# Side-chain substitutions in a minibinder against a CoA-binding domain-containing protein

Target, a CoA-binding domain-containing protein: MAFDLHTLRLAGGEAAAQWAMEQENWVIIGIDHEEDHLSLRLVRELQKLGKSVHLVCPRCARDGIKLLGLPVYEFIEDIDEQVDVISLHGDVDQWTLAPHISQRMQWYGDIKVIWPPENLVDDRWVSEMYDYGIAVAYNCRLPI

Starting minibinder: MPSREELRELAERIFRAFKRTGDPGAPAGYTPEEVAMMAGMSEEEAEAFFDLMLDLADDSDLSEEQRAAYRFYVRRLMRRMRNARRYRLSAAAQ

Co-folded model of the target and the binder:
Amino acid sequence: MAFDLHTLRLAGGEAAAQWAMEQENWVIIGIDHEEDHLSLRLVRELQKLGKSVHLVCPRCARDGIKLLGLPVYEFIEDIDEQVDVISLHGDVDQWTLAPHISQRMQWYGDIKVIWPPENLVDDRWVSEMYDYGIAVAYNCRLPI
Amino acid sequence: MPSREELRELAERIFRAFKRTGDPGAPAGYTPEEVAMMAGMSEEEAEAFFDLMLDLADDSDLSEEQRAAYRFYVRRLMRRMRNARRYRLSAAAQ
Repeated sequence: MAFDLHTLRLAGGEAAAQWAMEQENWVIIGIDHEEDHLSLRLVRELQKLGKSVHLVCPRCARDGIKLLGLPVYEFIEDIDEQVDVISLHGDVDQWTLAPHISQRMQWYGDIKVIWPPENLVDDRWVSEMYDYGIAVAYNCRLPI
Repeated sequence: MPSREELRELAERIFRAFKRTGDPGAPAGYTPEEVAMMAGMSEEEAEAFFDLMLDLADDSDLSEEQRAAYRFYVRRLMRRMRNARRYRLSAAAQ
């Protein structure tokens, strides 16, 4: 129940992570369609928790590849449903992603939390996400 | 509400940006003002805007390949605009 972004930021990454787990609409970026069973397990665990899961993979979308029967989008701003949480995995380049996050916020304003990979946190990138109005669950392991 | 002149100016700026970058898949470089204008269009305004954007490509010296790439970009933009309108209508109904 933390609607105040300023208070949430002061409470740290774990507070943002808790808030993310309360949200229904998740997007996973950075899972690879090639033999990545951990990525597929992650999607399945989120679905078991009742989350609506969408995948963003520019290469997969262009090639028409589908994973676990889930929608695969080229960019986050292409998703035609609400987006609450963006979970980042693998070697996703956070700075390459930032313009897409900004555009999604300008068009829809719906992203509440981004969950980056544990231990891969750039303070300037985190500050920029908060400037967009998005909380960051930094330094937190996603409960699998 | 955007005037017809404002719609034309926006369409021309987007077309010039496409010609400069050549990459229809690049992250959008729209300003917050431009996004507000596009997201605020009625269905009629959006269709007129779409037609104007396509007319710019048809009247240009672009190659066949460049025209195909531009049309793909325009369709992606139009889908985003339609999704944004639908999202707002769905949220307002709640």

All structures and outcomes here are computed predictions, untested by experiment.

## Round 1: Y30->L + R76->D + M81->R

How does the binder fare with these substitutions? It scores far below the starting design, which remains the current lead. Originally, binder Y30 makes a backbone hydrogen bond with target Q103, R76 forms a salt bridge with target E74, and M81 lies against target W107. The variant has no reliable placement. Aspartate may repel E74, and arginine brings charge to a greasy contact.

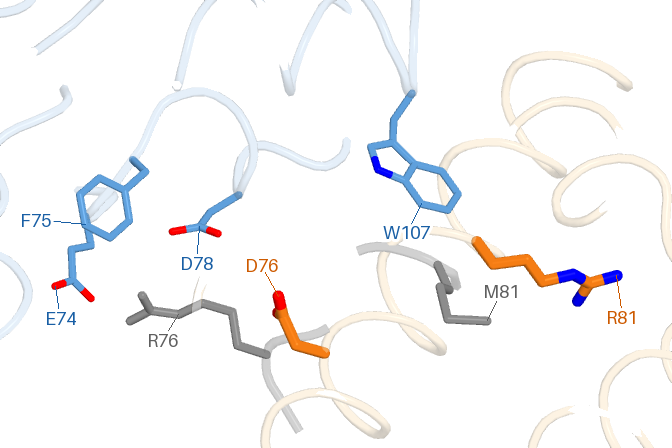
R76->D and M81->R (old side chains gray, new orange) near target E74, F75, D78 and W107 (blue). The close-ups each come from a single predicted structure, whose polar contacts are dashed; the text goes by what most predictions agree on, which may be fewer bonds.

## Round 2: P27->S + T31->R

What comes of changing these loop residues? The variant scores level with the lead and is not kept. Binder P27 rests on target P99 and H100, whereas serine only grazes E77 and H100. Position 31 brushes target Q106 either way. The proline's packing appears dispensable here.

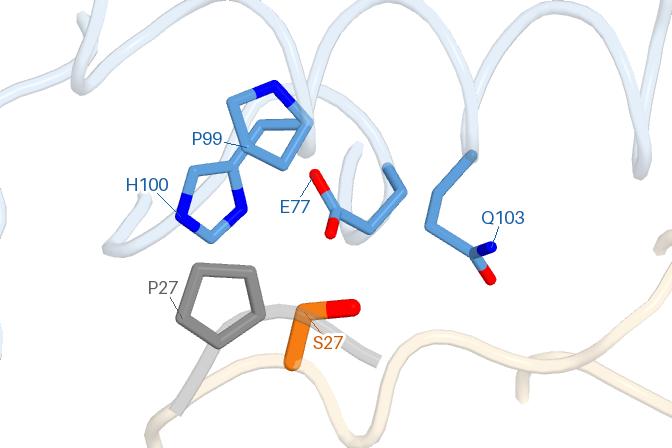
P27->S with target E77, P99, H100 and Q103.

## Round 3: Y30->F + R80->F

How do two phenylalanines compare? Predicted binding is much weaker, with no dependable pose. Binder R80, on helix 4, forms salt bridges with target E77 and D78 and a backbone hydrogen bond with Y108. Phenylalanine cannot pair with those acids, though removing Y30's hydroxyl may also matter.

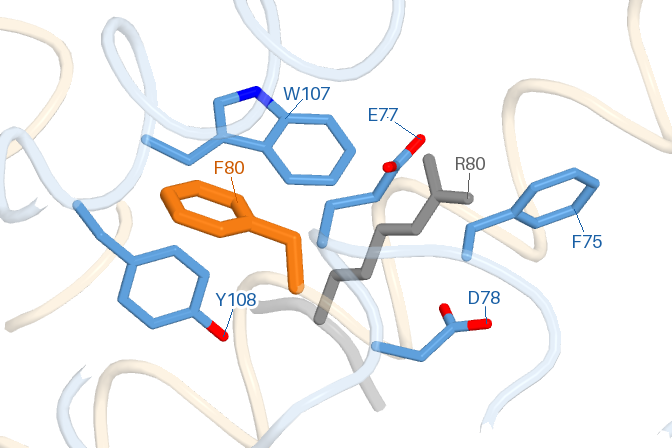
R80->F with target F75, E77, D78, W107 and Y108.

## Round 4: G25->D + V35->I + Y87->H

Where does this trio land? It scores below the lead. In the lead, binder G25 skims target F75, V35 on helix 2 meets target Q106 and W107, and Y87 covers target Q82 and Y108. Histidine's smaller ring might cover less, but the variant's placement is too uncertain to tell.

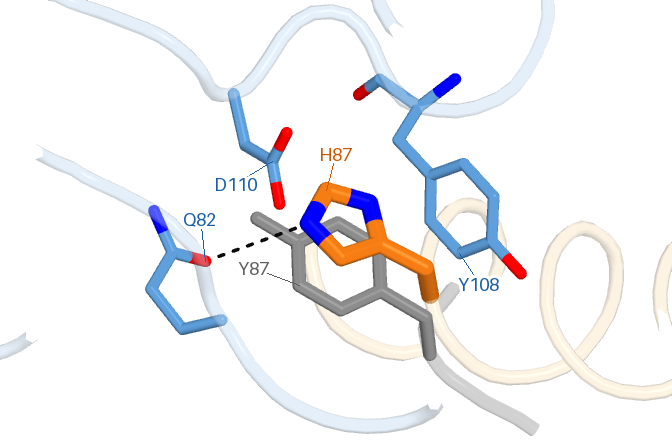
Y87->H with target Q82, Y108 and D110.

## Round 5: Y30->F + L77->P + A84->L

What effect does this combination have? The design is predicted to bind far more weakly and finds no settled position. Binder L77 and A84 both touch target W107, and A84 also meets Y108. Proline probably disrupts helix 4, and leucine may crowd the alanine's space. Y30->F again comes with other changes, so its own effect is unknown.

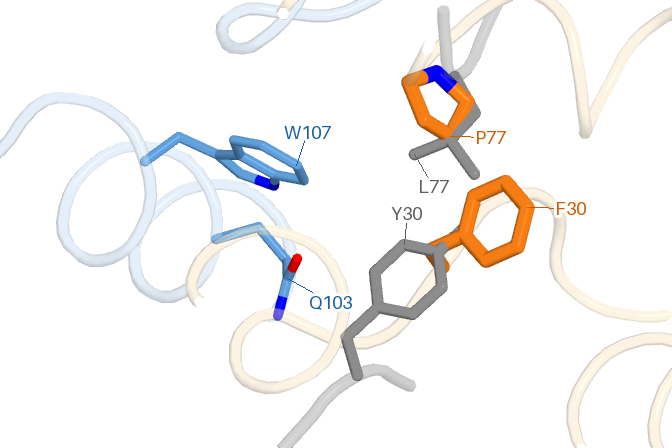
Y30->F and L77->P, overlaid on the earlier design's pose, with target Q103 and W107.

## Round 6: T21->S + N83->S

What about two serines? They score about the same as the lead, which stays. Binder position 21 makes no lasting contact before or after. S83 keeps the asparagine's packing against target D80 and Y108 and adds a hydrogen bond to Y108, while binder R76 gains a salt bridge with target D78. The new contacts bring no clear benefit.

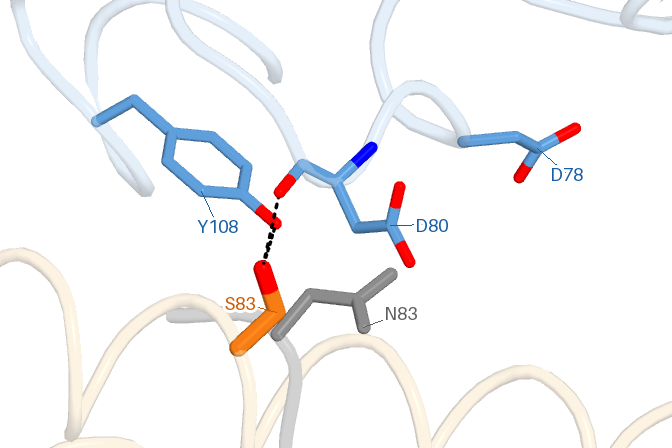
N83->S with target D78, D80 and Y108.

## Round 7: V35->F + R80->Y + N83->Q

What happens with these replacements? The result scores far below the lead, without a trustworthy pose. Tyrosine removes the charge that binder R80 offers target E77 and D78. F35 adds bulk beside target W107, and Q83 lengthens the side chain facing target D80 and Y108, so either could also interfere.

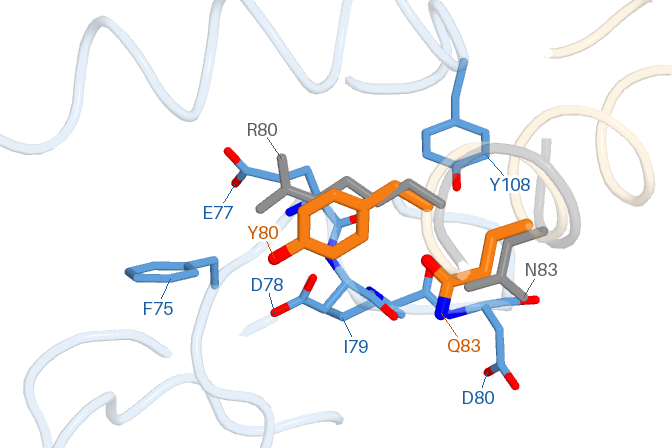
R80->Y and N83->Q, overlaid on the earlier design's pose, with target F75, E77, D78, I79, D80 and Y108.

## Round 8: R79->K + Y87->K

And two lysines? Predicted binding weakens sharply, and the placement becomes uncertain. Binder R79 has no steady contact, and lysine keeps its charge. The likelier cause is position 87, where a flexible, charged chain replaces the ring lying on target Q82 and Y108.

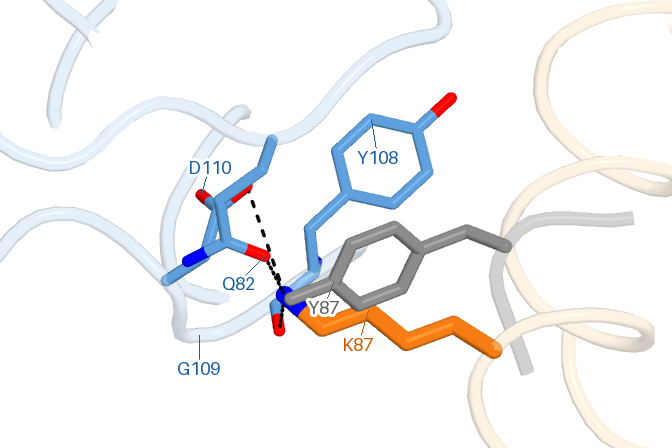
Y87->K with target Q82, Y108, G109 and D110.

## Round 9: R80->K + R86->Y + Y87->A

How does helix 4 take these changes? The variant falls far below the lead, with no reliable pose. Binder R86 only brushes target D80, but A87 strips away the ring against target Y108. K80 stays positive yet lacks arginine's broad hydrogen-bonding group for target E77 and D78. Whether lysine alone would serve remains open.

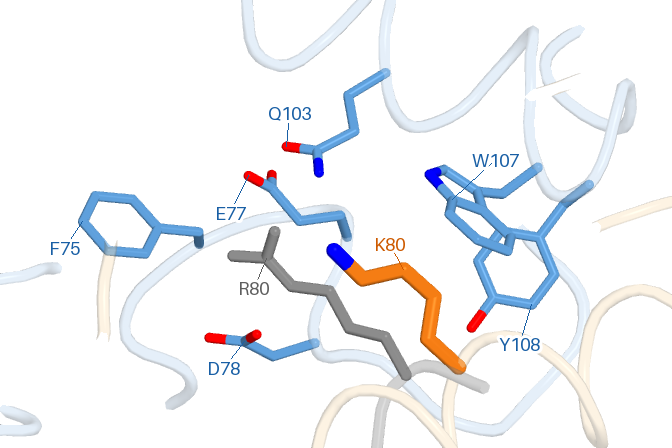
R80->K with target F75, E77, D78, Q103, W107 and Y108.

## Round 10: L77->F + R79->H + M81->Q

What does this set do? It is predicted to bind much more weakly, and its pose is unresolved. Binder L77 and M81 both lean on target W107, while R79 makes no lasting contact. Polar glutamine may suit the tryptophan poorly, or F77 may be too bulky.

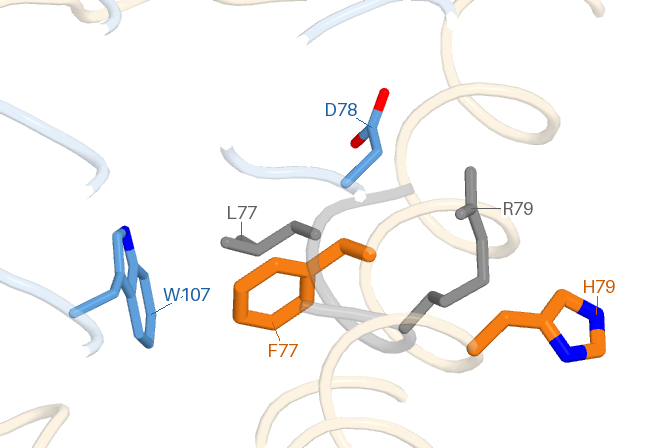
R79->H and L77->F, overlaid on the earlier design's pose, with target D78 and W107.

## Round 11: A28->K + R86->N

How does this pair compare? It scores below the lead and cannot be placed with confidence. Binder A28 and R86 only graze target Q103 and D80, respectively, so these light contacts do not explain the drop.

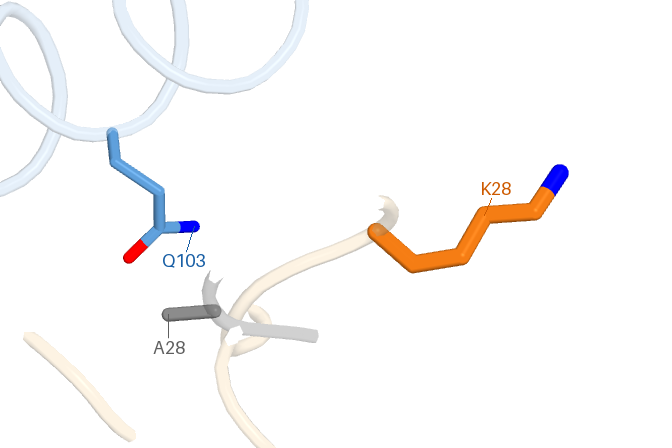
A28->K, overlaid on the earlier design's pose, with target Q103.

## Round 12: Q66->L + N83->S

What happens when S83 accompanies L66? Predicted binding is weaker, with no firm placement. Binder Q66 has no steady target contact, and S83, facing target D80 and Y108, was tolerated in round 6. L66 may act indirectly, but the contacts offer no explanation.

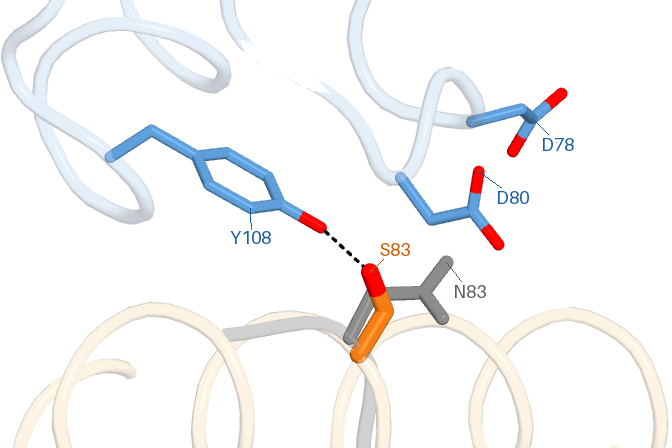
N83->S with target D78, D80 and Y108.

## Round 13: A39->W + R86->I + Y87->F

Where do these hydrophobic residues leave the design? It scores far below the lead and lacks a dependable pose. Binder A39, on helix 2, sits against target W107, where a tryptophan may not fit. I86 removes a charge near target D80, and F87 keeps the ring that faces target Y108. Their separate effects are unknown.

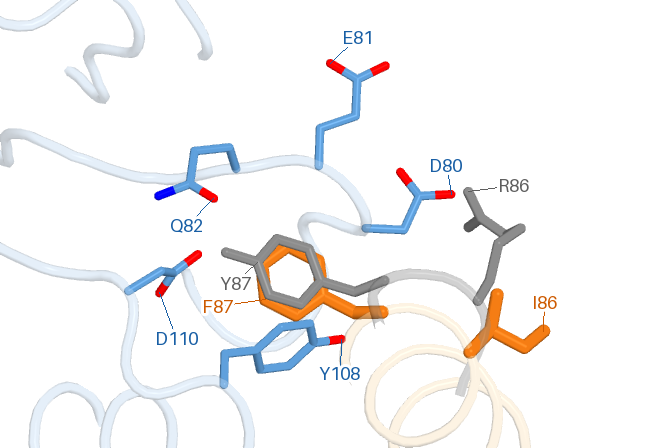
Y87->F and R86->I with target D80, E81, Q82, Y108 and D110.

## Round 14: N83->S + A91->K

What happens when S83 accompanies K91? The design scores above the starting one and becomes the current lead. Binder S83 still touches target D80 and now meets Y108 through a hydrogen bond in place of packing, while binder P27 loses target P99. Position 91 has no steady contact before or after. Since S83 brought no gain with its earlier partners, K91 may contribute, perhaps through attraction to the acidic target.

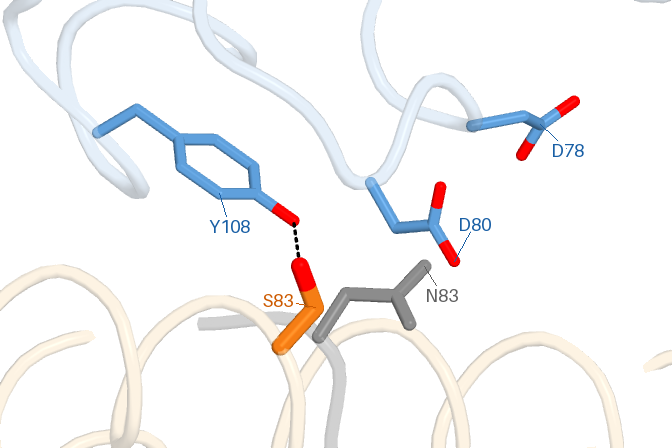
N83->S with target D78, D80 and Y108.

## Round 15: A39->L + M81->I + Y87->F

What do these add to the new lead? The variant is predicted to bind more tightly and takes over. Binder L39 and I81 keep their predecessors' contact with target W107. F87 reaches target Q82, Y108 and D110, where the previous lead's tyrosine touches only Y108, though binder S83 loses target D80. Leucine may fill space that alanine leaves without tryptophan's bulk. The result also suggests that F87 was not the main problem in round 13.

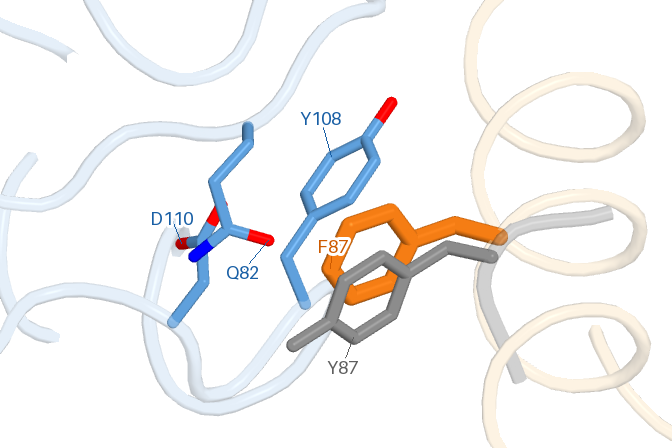
Y87->F with target Q82, Y108 and D110.

## Round 16: M38->Q + I81->F

How does this pair fare? It scores above the current lead, and both substitutions are kept. Binder Q38 and F81 still lie against target W107, while binder L77 and R80 lose contact with it. Binder P27 regains target P99, Y30 now packs against target Q103, and A84 gains a backbone hydrogen bond with target Y108. An aromatic partner may suit W107, but either substitution could drive the rearrangement.

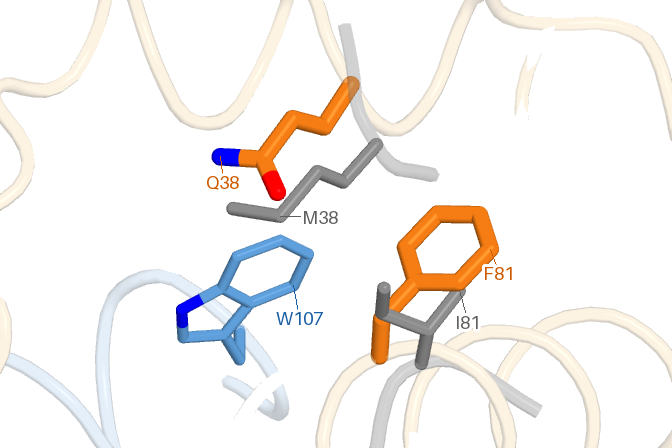
M38->Q and I81->F with target W107.

## The resulting design

The best design carries M38->Q + A39->L + M81->F + N83->S + Y87->F + A91->K. It scores far above the start, and its modelled interface is confident.

Final sequence: MPSREELRELAERIFRAFKRTGDPGAPAGYTPEEVAMQLGMSEEEAEAFFDLMLDLADDSDLSEEQRAAYRFYVRRLMRRFRSARRFRLSKAAQ

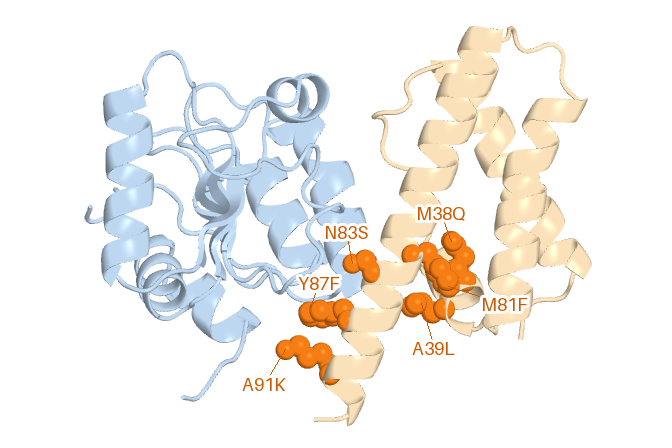
The final complex, with the target pale blue, the binder pale orange and side chains that differ from the start as orange spheres.

## What this target wants

The predictions favor a largely hydrophobic surround for target W107, supplied by binder Y30, V35, L39, F81 and A84, with polar Q38 tolerated. Position 81 does well with isoleucine or phenylalanine, while variants carrying arginine or glutamine there score far lower.

Beside target Y108, they favor a small A84, a hydrogen-bonding S83 and a six-membered aromatic ring at binder position 87. Binder R76 and R80 complement target E74 and D78. In the final model, binder R88 also hydrogen-bonds to the backbone of target Q106 and W107, and K91 to target Q82.

The predictions argue against replacing R76 or R80, removing the ring at 87, putting proline in helix 4, or adding large rings at 35, 39 or 77. Each of these changes came with others, so these cautions remain inferences.